A tryptophan, the bulkiest residue of the site, lies in a loop beside a phenylalanine and a histidine. The site also takes in two loop leucines and a stretch of strand with backbone available for pairing. It belongs to an alpha-L-rhamnosidase C-terminal domain-containing protein from Streptomyces, shown here as what may be a single domain.

Target sequence: MVRRSRPAAVRWFHSGLVGIRQAPGKAGYRELVIDPRPVGGLTRAEGSYHTPYGLVSARWVREKGRFRLDVGLPPNTTAQVRVPTAGRKAQVTGDGAVFQGIRGARATYGVASGRHGFVGYDGEGR

Starting minibinder, 75 residues: QNKNNPMRLIIYYEDPNLYMRVDIRVFSDDPDDFEIIYYEVLKGNDSDYSEEEYYEIAKEIVRELLKEVKEEEEQ

Folding the sequences together gives this model.
Amino acid sequence: MVRRSRPAAVRWFHSGLVGIRQAPGKAGYRELVIDPRPVGGLTRAEGSYHTPYGLVSARWVREKGRFRLDVGLPPNTTAQVRVPTAGRKAQVTGDGAVFQGIRGARATYGVASGRHGFVGYDGEGR
Amino acid sequence: QNKNNPMRLIIYYEDPNLYMRVDIRVFSDDPDDFEIIYYEVLKGNDSDYSEEEYYEIAKEIVRELLKEVKEEEEQ
Repeated sequence: MVRRSRPAAVRWFHSGLVGIRQAPGKAGYRELVIDPRPVGGLTRAEGSYHTPYGLVSARWVREKGRFRLDVGLPPNTTAQVRVPTAGRKAQVTGDGAVFQGIRGARATYGVASGRHGFVGYDGEGR
Repeated sequence: QNKNNPMRLIIYYEDPNLYMRVDIRVFSDDPDDFEIIYYEVLKGNDSDYSEEEYYEIAKEIVRELLKEVKEEEEQ
């Protein structure tokens, strides 16, 4: 697979491959975005970040065109979770995730504190 | 940048010749600004590599993956 460079358009402070970051224009890590980047060669990644509200965590596993994502949010936080789905809705495991729309290859869900699970799709058989 | 509160990551990298778990701290969005805490070769096809050689392989894998993430975020 040949990788190609892409132009800069987005702020660089995406905390690694699980994509935990503050929502744009916010501070204190109360409102978050989780935007995982399942780049080639990786079958699984896990990450965490300490916030003033507690530990934010995300982990994903990639299997045969499916992408399983689990996130954990501390009390008093919210997040937008951007699930790689190749333009479809994700499967949501459990209650509390609110569908917010599809943009490109990602479906976005709003979540509050607690644990939330998703199954997405990566569009290719990797 | 938040040098005092790094992102902690655990990755599992696999290709036909290598399966490796790497625990890292990432200090910024610079693909070179990370530290390996621990690595473990779970499956390897070549026993001639030393510990130092596997460590350098792990660093290169992490660097390239962080670089790829940065390039995807720039689109």

All structures and outcomes here are computed predictions, and none is measured.

The binder's first strand pairs with the target, its R8, I10, Y12 and E14 making backbone hydrogen bonds along the target segment from S48 back to G41. The binder's helix rests against target loop residues, including L17 and V39. Each mutant is made from the parent, meaning the best design so far, and is compared with it. Changes carry forward only when a mutant becomes the parent.

What do Y13F/Y19E/E74V do together? Binder Y13 lies against target G41 and L42, Y19 in the second strand grazes target T43, and E74 in the helix has no lasting contact.

Result: The mutant underperforms in silico and cannot be placed reliably on the target. Losing the Y13 hydroxyl or adding a charge at position 19 could be responsible, but the three effects cannot be separated.

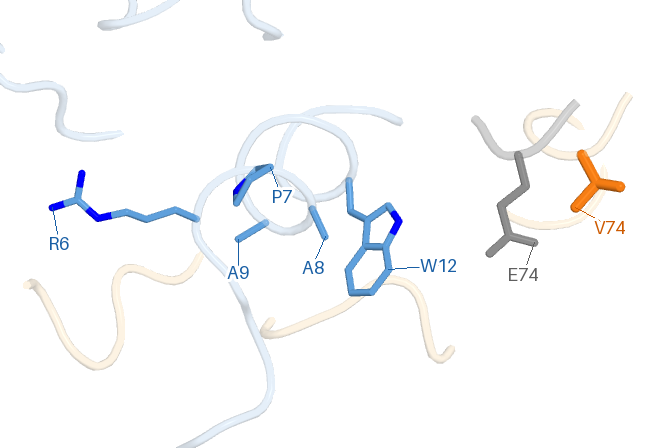
The binder's E74V change, with the old side chain in gray, the new one in orange, and target R6, P7, A8, A9 and W12 in blue. These views use one predicted model apiece and draw its polar contacts as dashes; the discussion ignores those that don't recur across predictions.

What about E74Q alone, which takes the charge off a binder helix residue that has no regular partner on the target?

Result: It is predicted to be tolerated, and the parent stays. Q74 finds no partner either, which suggests that this charge matters little. Elsewhere, binder M7 loses touch with target S15.

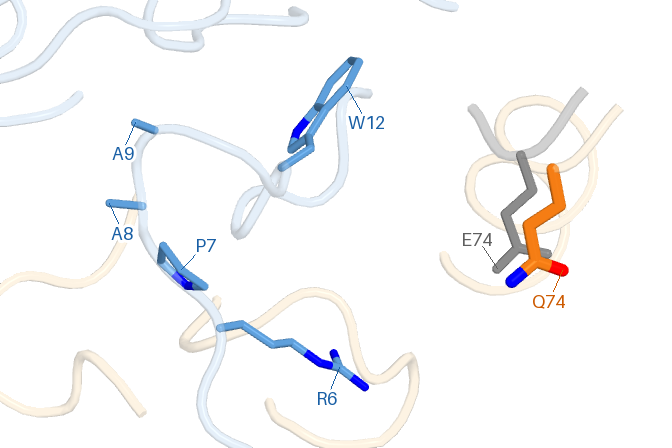
The binder's E74Q change, shown with target R6 through A9 and W12.

How does D29N/L65M/E74N fare? Binder D29 sits in a loop against target W12 and F13, L65 in the helix meets target V39 and L42, and E74 is free.

Result: The score is about level. The binder settles differently, N29 leaves the aromatic pair, M65 keeps only target L42, and N74 stays free. The lost contacts appear dispensable, at least in this altered placement.

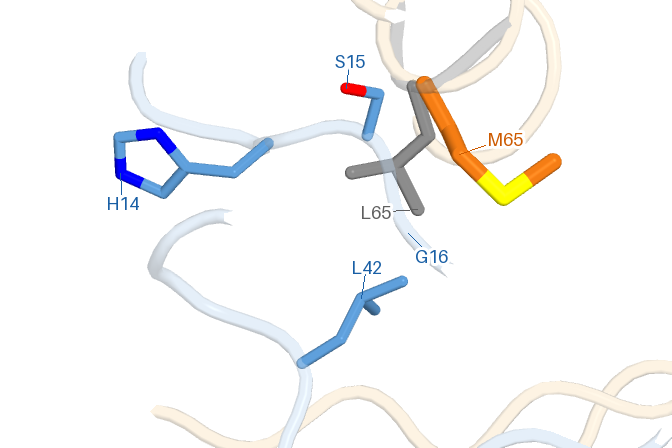
L65M with target H14, S15, G16 and L42, the old binder overlaid on the new pose.

What follows from I10P, in the binder's first strand, where I10 pairs its backbone with that of target E46?

Result: The change is predicted to be severely damaging, and no dependable arrangement of the complex emerges. Proline has no amide hydrogen to donate and fits poorly within a strand, so it probably disrupts the pairing.

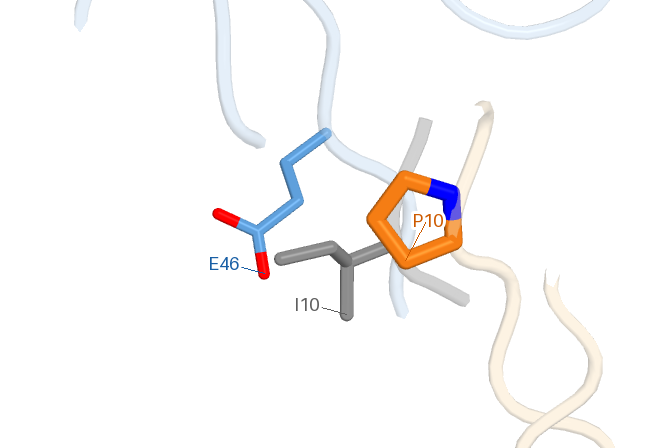
The binder's I10P change, shown with target E46.

Does E68Q make a difference? From the binder's helix, E68 leans on target V39 and hydrogen-bonds to the backbone of target G40.

Result: Very little, by the score. The binder shifts, and Q68 keeps the V39 contact without the hydrogen bond, so that bond seems not to be essential.

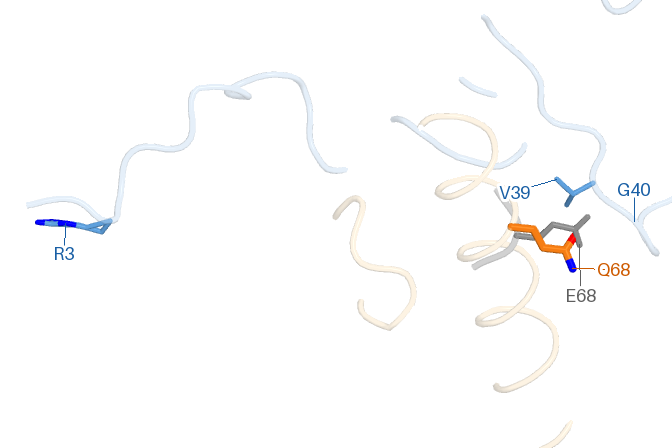
The binder's E68Q change, shown with target R3, V39 and G40.

What happens with D29I, which puts a hydrophobic side chain where the binder's aspartate meets target W12 and F13?

Result: Mutant and parent perform alike in silico. I29 lies against target F13 and H14, and binder E73 gains a salt bridge to target R21. Isoleucine is a reasonable neighbor for aromatic rings, yet these contacts bring no clear gain.

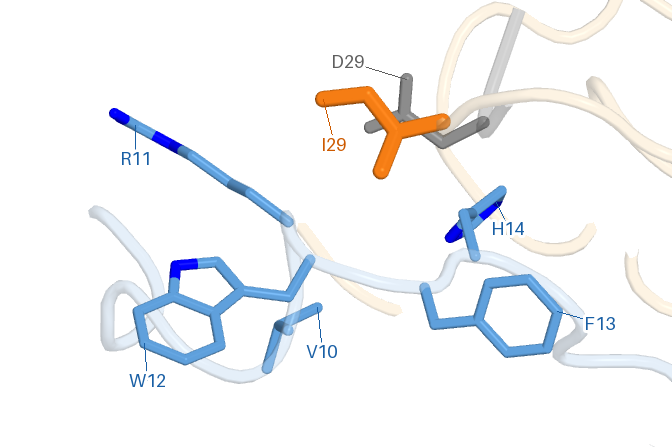
The binder's D29I change, shown with target V10 through H14.

How does the design respond to Y19R, at the binder's second-strand tyrosine that only brushes target T43?

Result: The change is predicted to be neutral. R19 holds no contact, and the binder moves so that its L65 reaches target L17. The tyrosine probably contributes little to the interface.

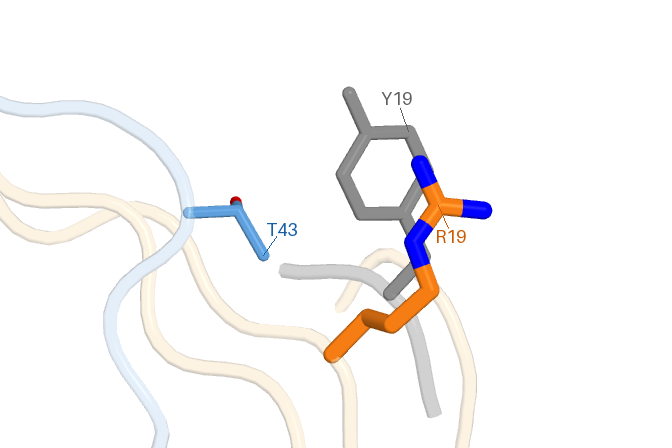
The binder's Y19R change, shown with target T43.

What is the effect of R8T, given that binder R8 pairs through its backbone with target S48?

Result: The mutant roughly ties with the parent. Although the binder repositions, T8 makes the same backbone bond. Threonine suits strands, and a main-chain interaction presumably has little need of the arginine side chain.

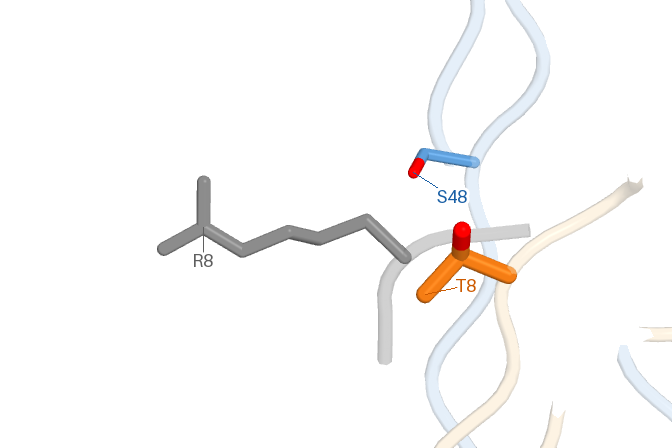
The binder's R8T change, shown with target S48.

What does I11M do? Binder I11 extends from the first strand onto target L42, and methionine is longer and more flexible.

Result: It is predicted to be tolerated, without displacing the parent. M11 reaches both target L17 and L42, while binder L9 loses its contact with target V18. The gain and the loss may offset each other.

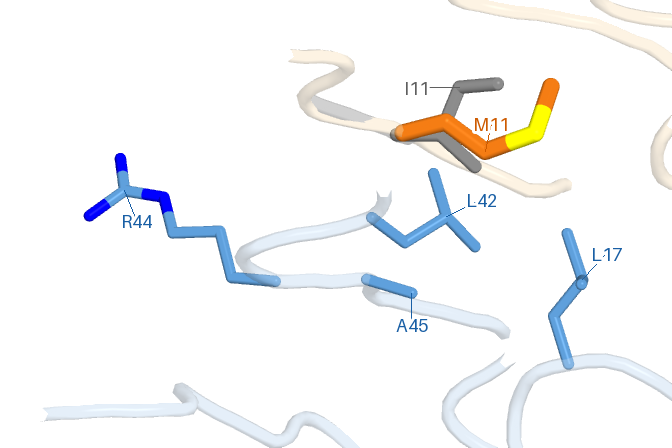
The binder's I11M change, shown with target L17, L42, R44 and A45.

And what does I11L do, giving that same binder residue against target L42 a side chain of equal size but different branching?

Result: This mutant outperforms the parent in silico by a wide margin and becomes the new parent. L11 touches both target L17 and L42. Methionine does too, so reaching L17 cannot be the whole explanation. Leucine may fit the two hydrophobic side chains more snugly, and it does so without costing binder L9 its contact.

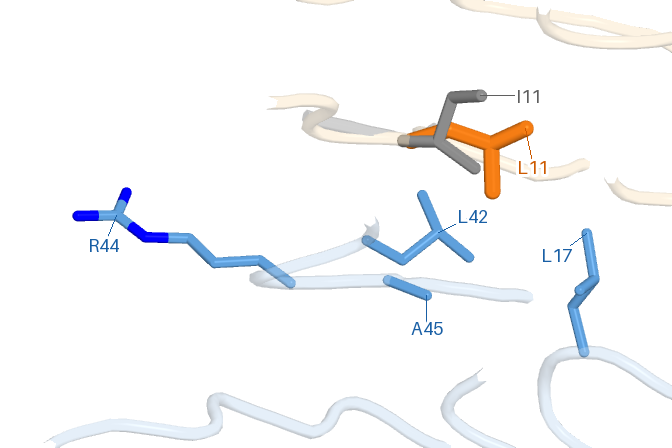
The binder's I11L change, shown with target L17, L42, R44 and A45.

With L11 in place, what comes of E73A? Near the end of the binder's helix, E73 has only glancing contact with target R11, G16 and R37.

Result: The score hardly moves. A73 just brushes target R37, consistent with a position on the margin of the interface.

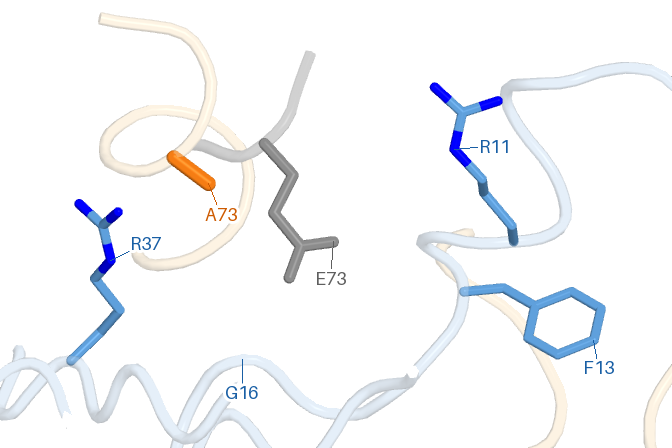
The binder's E73A change, shown with target R11, F13, G16 and R37.

How does E14S compare, at the first-strand position where the binder's backbone bonds to that of target G41?

Result: It is neither superior nor inferior by the score. S14 keeps the bond, suggesting that the main chain does the work here, as at binder position 8.

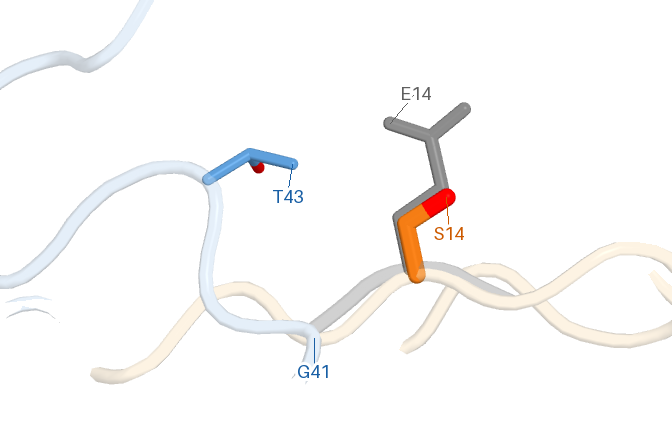
The binder's E14S change, shown with target G41 and T43.

What about Y13L next door? In this parent, the binder's aromatic Y13 rests on target G41.

Result: The mutant is far inferior by the score. L13 only skims target L42, binder L11 loses its own contact with L42, and binder Y12 loses its backbone bonding to target T43. A flat ring can lie close against glycine, and the tyrosine may thereby keep this whole end of the strand seated.

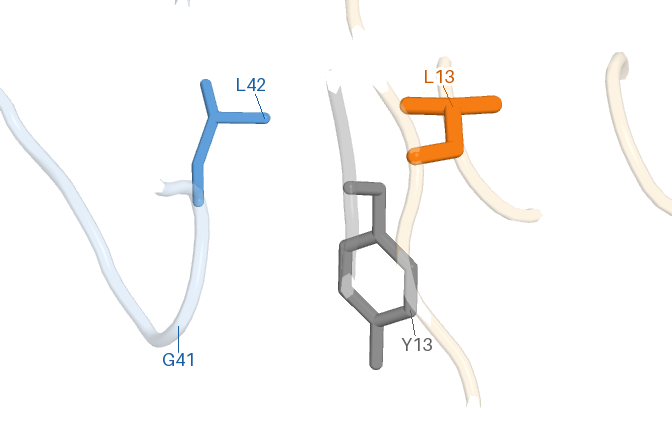
The binder's Y13L change, shown with target G41 and L42.

Where does R8K/L65I/V69K leave the design? Binder R8 pairs with target S48, L65 meets target V39 and L42, and V69 nestles among target G16, L17, R37 and V39.

Result: It underperforms heavily in silico. K8 keeps the backbone bond, and I65 touches target L17 and L42. K69 retains three of valine's neighbors but brings a positive charge close to target R37. Repulsion in a largely hydrophobic spot is a plausible cause, although no mutant isolates V69K.

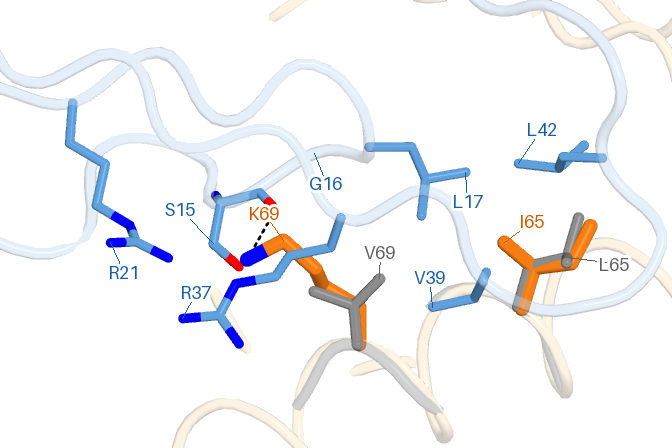
V69K and L65I with target residues including L17, R37, V39 and L42, the old binder overlaid on the new pose.

What do I10V/L11E/E73A amount to? Binder I10 pairs with target E46, L11 spans target L17 and L42, and E73 lightly touches target R11, G16 and R37.

Result: The combination is predicted to be highly damaging, leaving the binder's placement uncertain. E73A is neutral alone, which points toward the strand changes. L11E is the likelier culprit because it sets a charge against two leucines, but I10V may contribute.

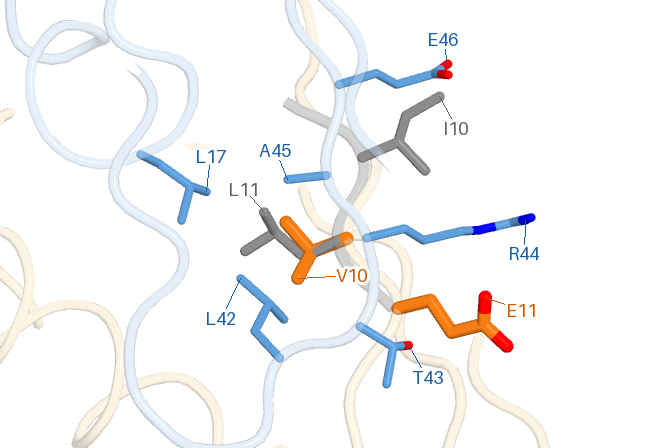
The binder's L11E and I10V changes, shown with target L17 and L42 through E46.

What happens when M7A shortens the binder's first-strand methionine, which lies against target H14, S15, I20 and Y49?

Result: The mutant is on a par with the parent. A7 makes only faint contact with target S48 and Y49, so the methionine's packing seems to be worth less than its many neighbors would suggest.

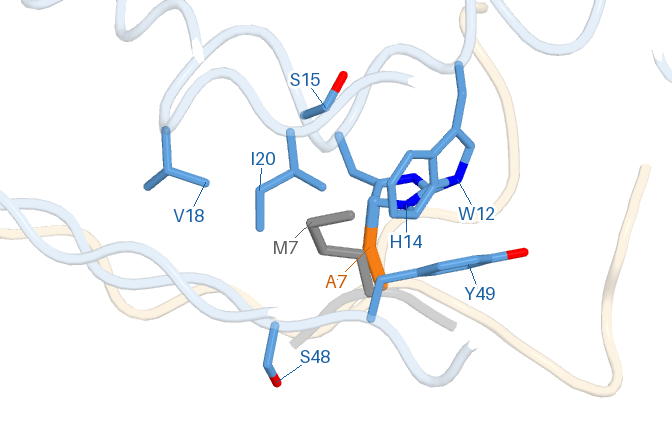
The binder's M7A change, shown with target residues including H14, S15, I20, S48 and Y49.

How does M7E/L65S/E72L turn out? Besides that methionine, it replaces two binder helix residues: L65, against target V39 and L42, and E72, which forms a salt bridge with target R37.

Result: The set is predicted to be advantageous, and all three changes pass into the new parent. E7 touches target H14 and hydrogen-bonds to target S15, including its backbone. S65 only grazes target L17, V39 and L42, L72 grazes V39, and binder Y12 loses a hydrogen bond to target T43 while staying paired with it. The new polar bonds may outweigh the lost packing and salt bridge, but no single change can be credited.

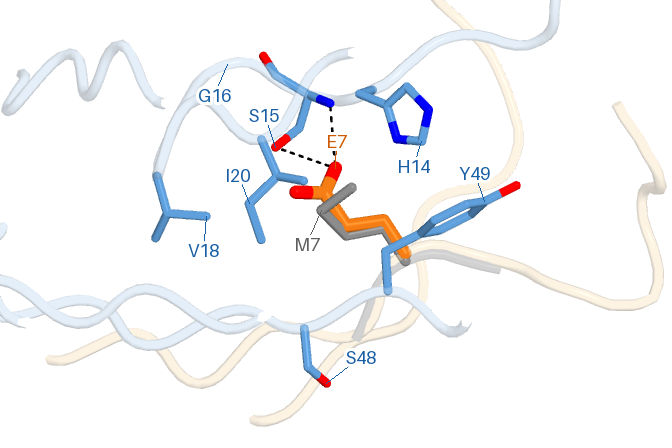
The binder's M7E change, shown with target residues including H14, S15, I20, S48 and Y49.

What is the effect of I10T/Y49L/S50T? Binder I10 pairs with target E46, while the binder's own Y49 and S50 occupy a loop with no persistent target contact.

Result: By the score the mutant is inferior. T10 keeps the backbone bond and both loop residues remain free, so the contacts do not explain the decline.

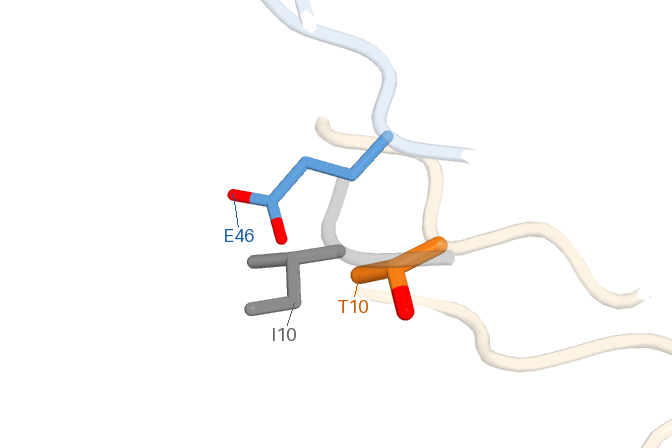
The binder's I10T change within the triple mutant, shown with target E46.

What does I10T do by itself, opposite target E46, with the binder's loop left as it is?

Result: It also underperforms in silico, so this change is enough to cause a decline without the other two. The backbone bond again survives. Both side chains are beta-branched, so isoleucine's greater size or hydrophobicity may support the strand in a way the contacts do not reveal.

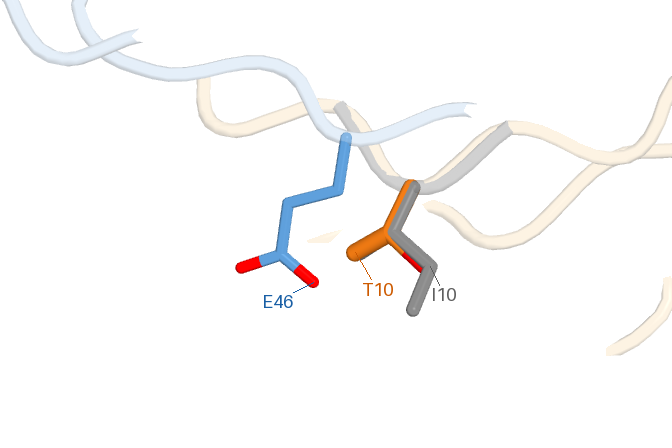
The binder's I10T change alone, shown with target E46.

The best design overall carries M7E/I11L/L65S/E72L. It far outperforms the starting binder in silico, and its interface is predicted with confidence.

Final sequence: QNKNNPERLILYYEDPNLYMRVDIRVFSDDPDDFEIIYYEVLKGNDSDYSEEEYYEIAKEIVRESLKEVKELEEQ

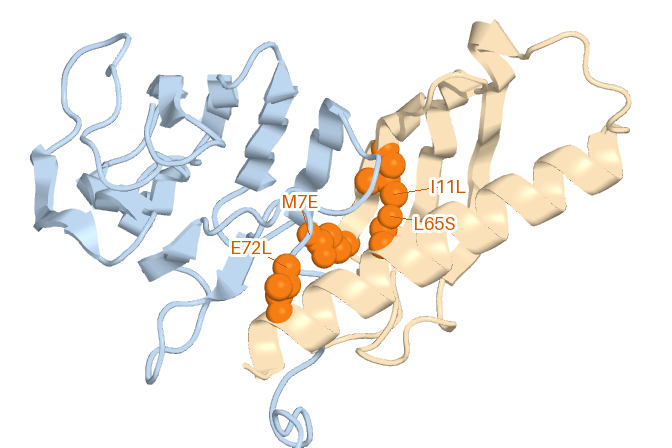
The whole final complex, with the target in pale blue, the binder in pale orange and the side chains that differ from the start as orange spheres.

What, then, does this target want from a binder? The predictions favor a strand whose positions 8, 10, 12 and 14 pair with the backbone of target S48, E46, R44, T43 and G41. Binder positions 8 and 14 accept small polar side chains, whereas position 10 does better with isoleucine than with threonine, and far better than with proline. The clearest preferences are for leucine at 11, against target L17 and L42, and for tyrosine over leucine at 13, against target G41.

Around that strand, the favored design keeps binder L66 and V69 on target L17 and offers target S15 a hydrogen-bonding glutamate from position 7, though that glutamate is supported only together with S65 and L72. Binder positions 19, 29, 68, 73 and 74 are indifferent to the single changes tried. The predictions argue against interrupting the paired strand and, less certainly because the evidence comes from combined changes, against a charge at position 11 or a positive side chain at 69 beside target R37.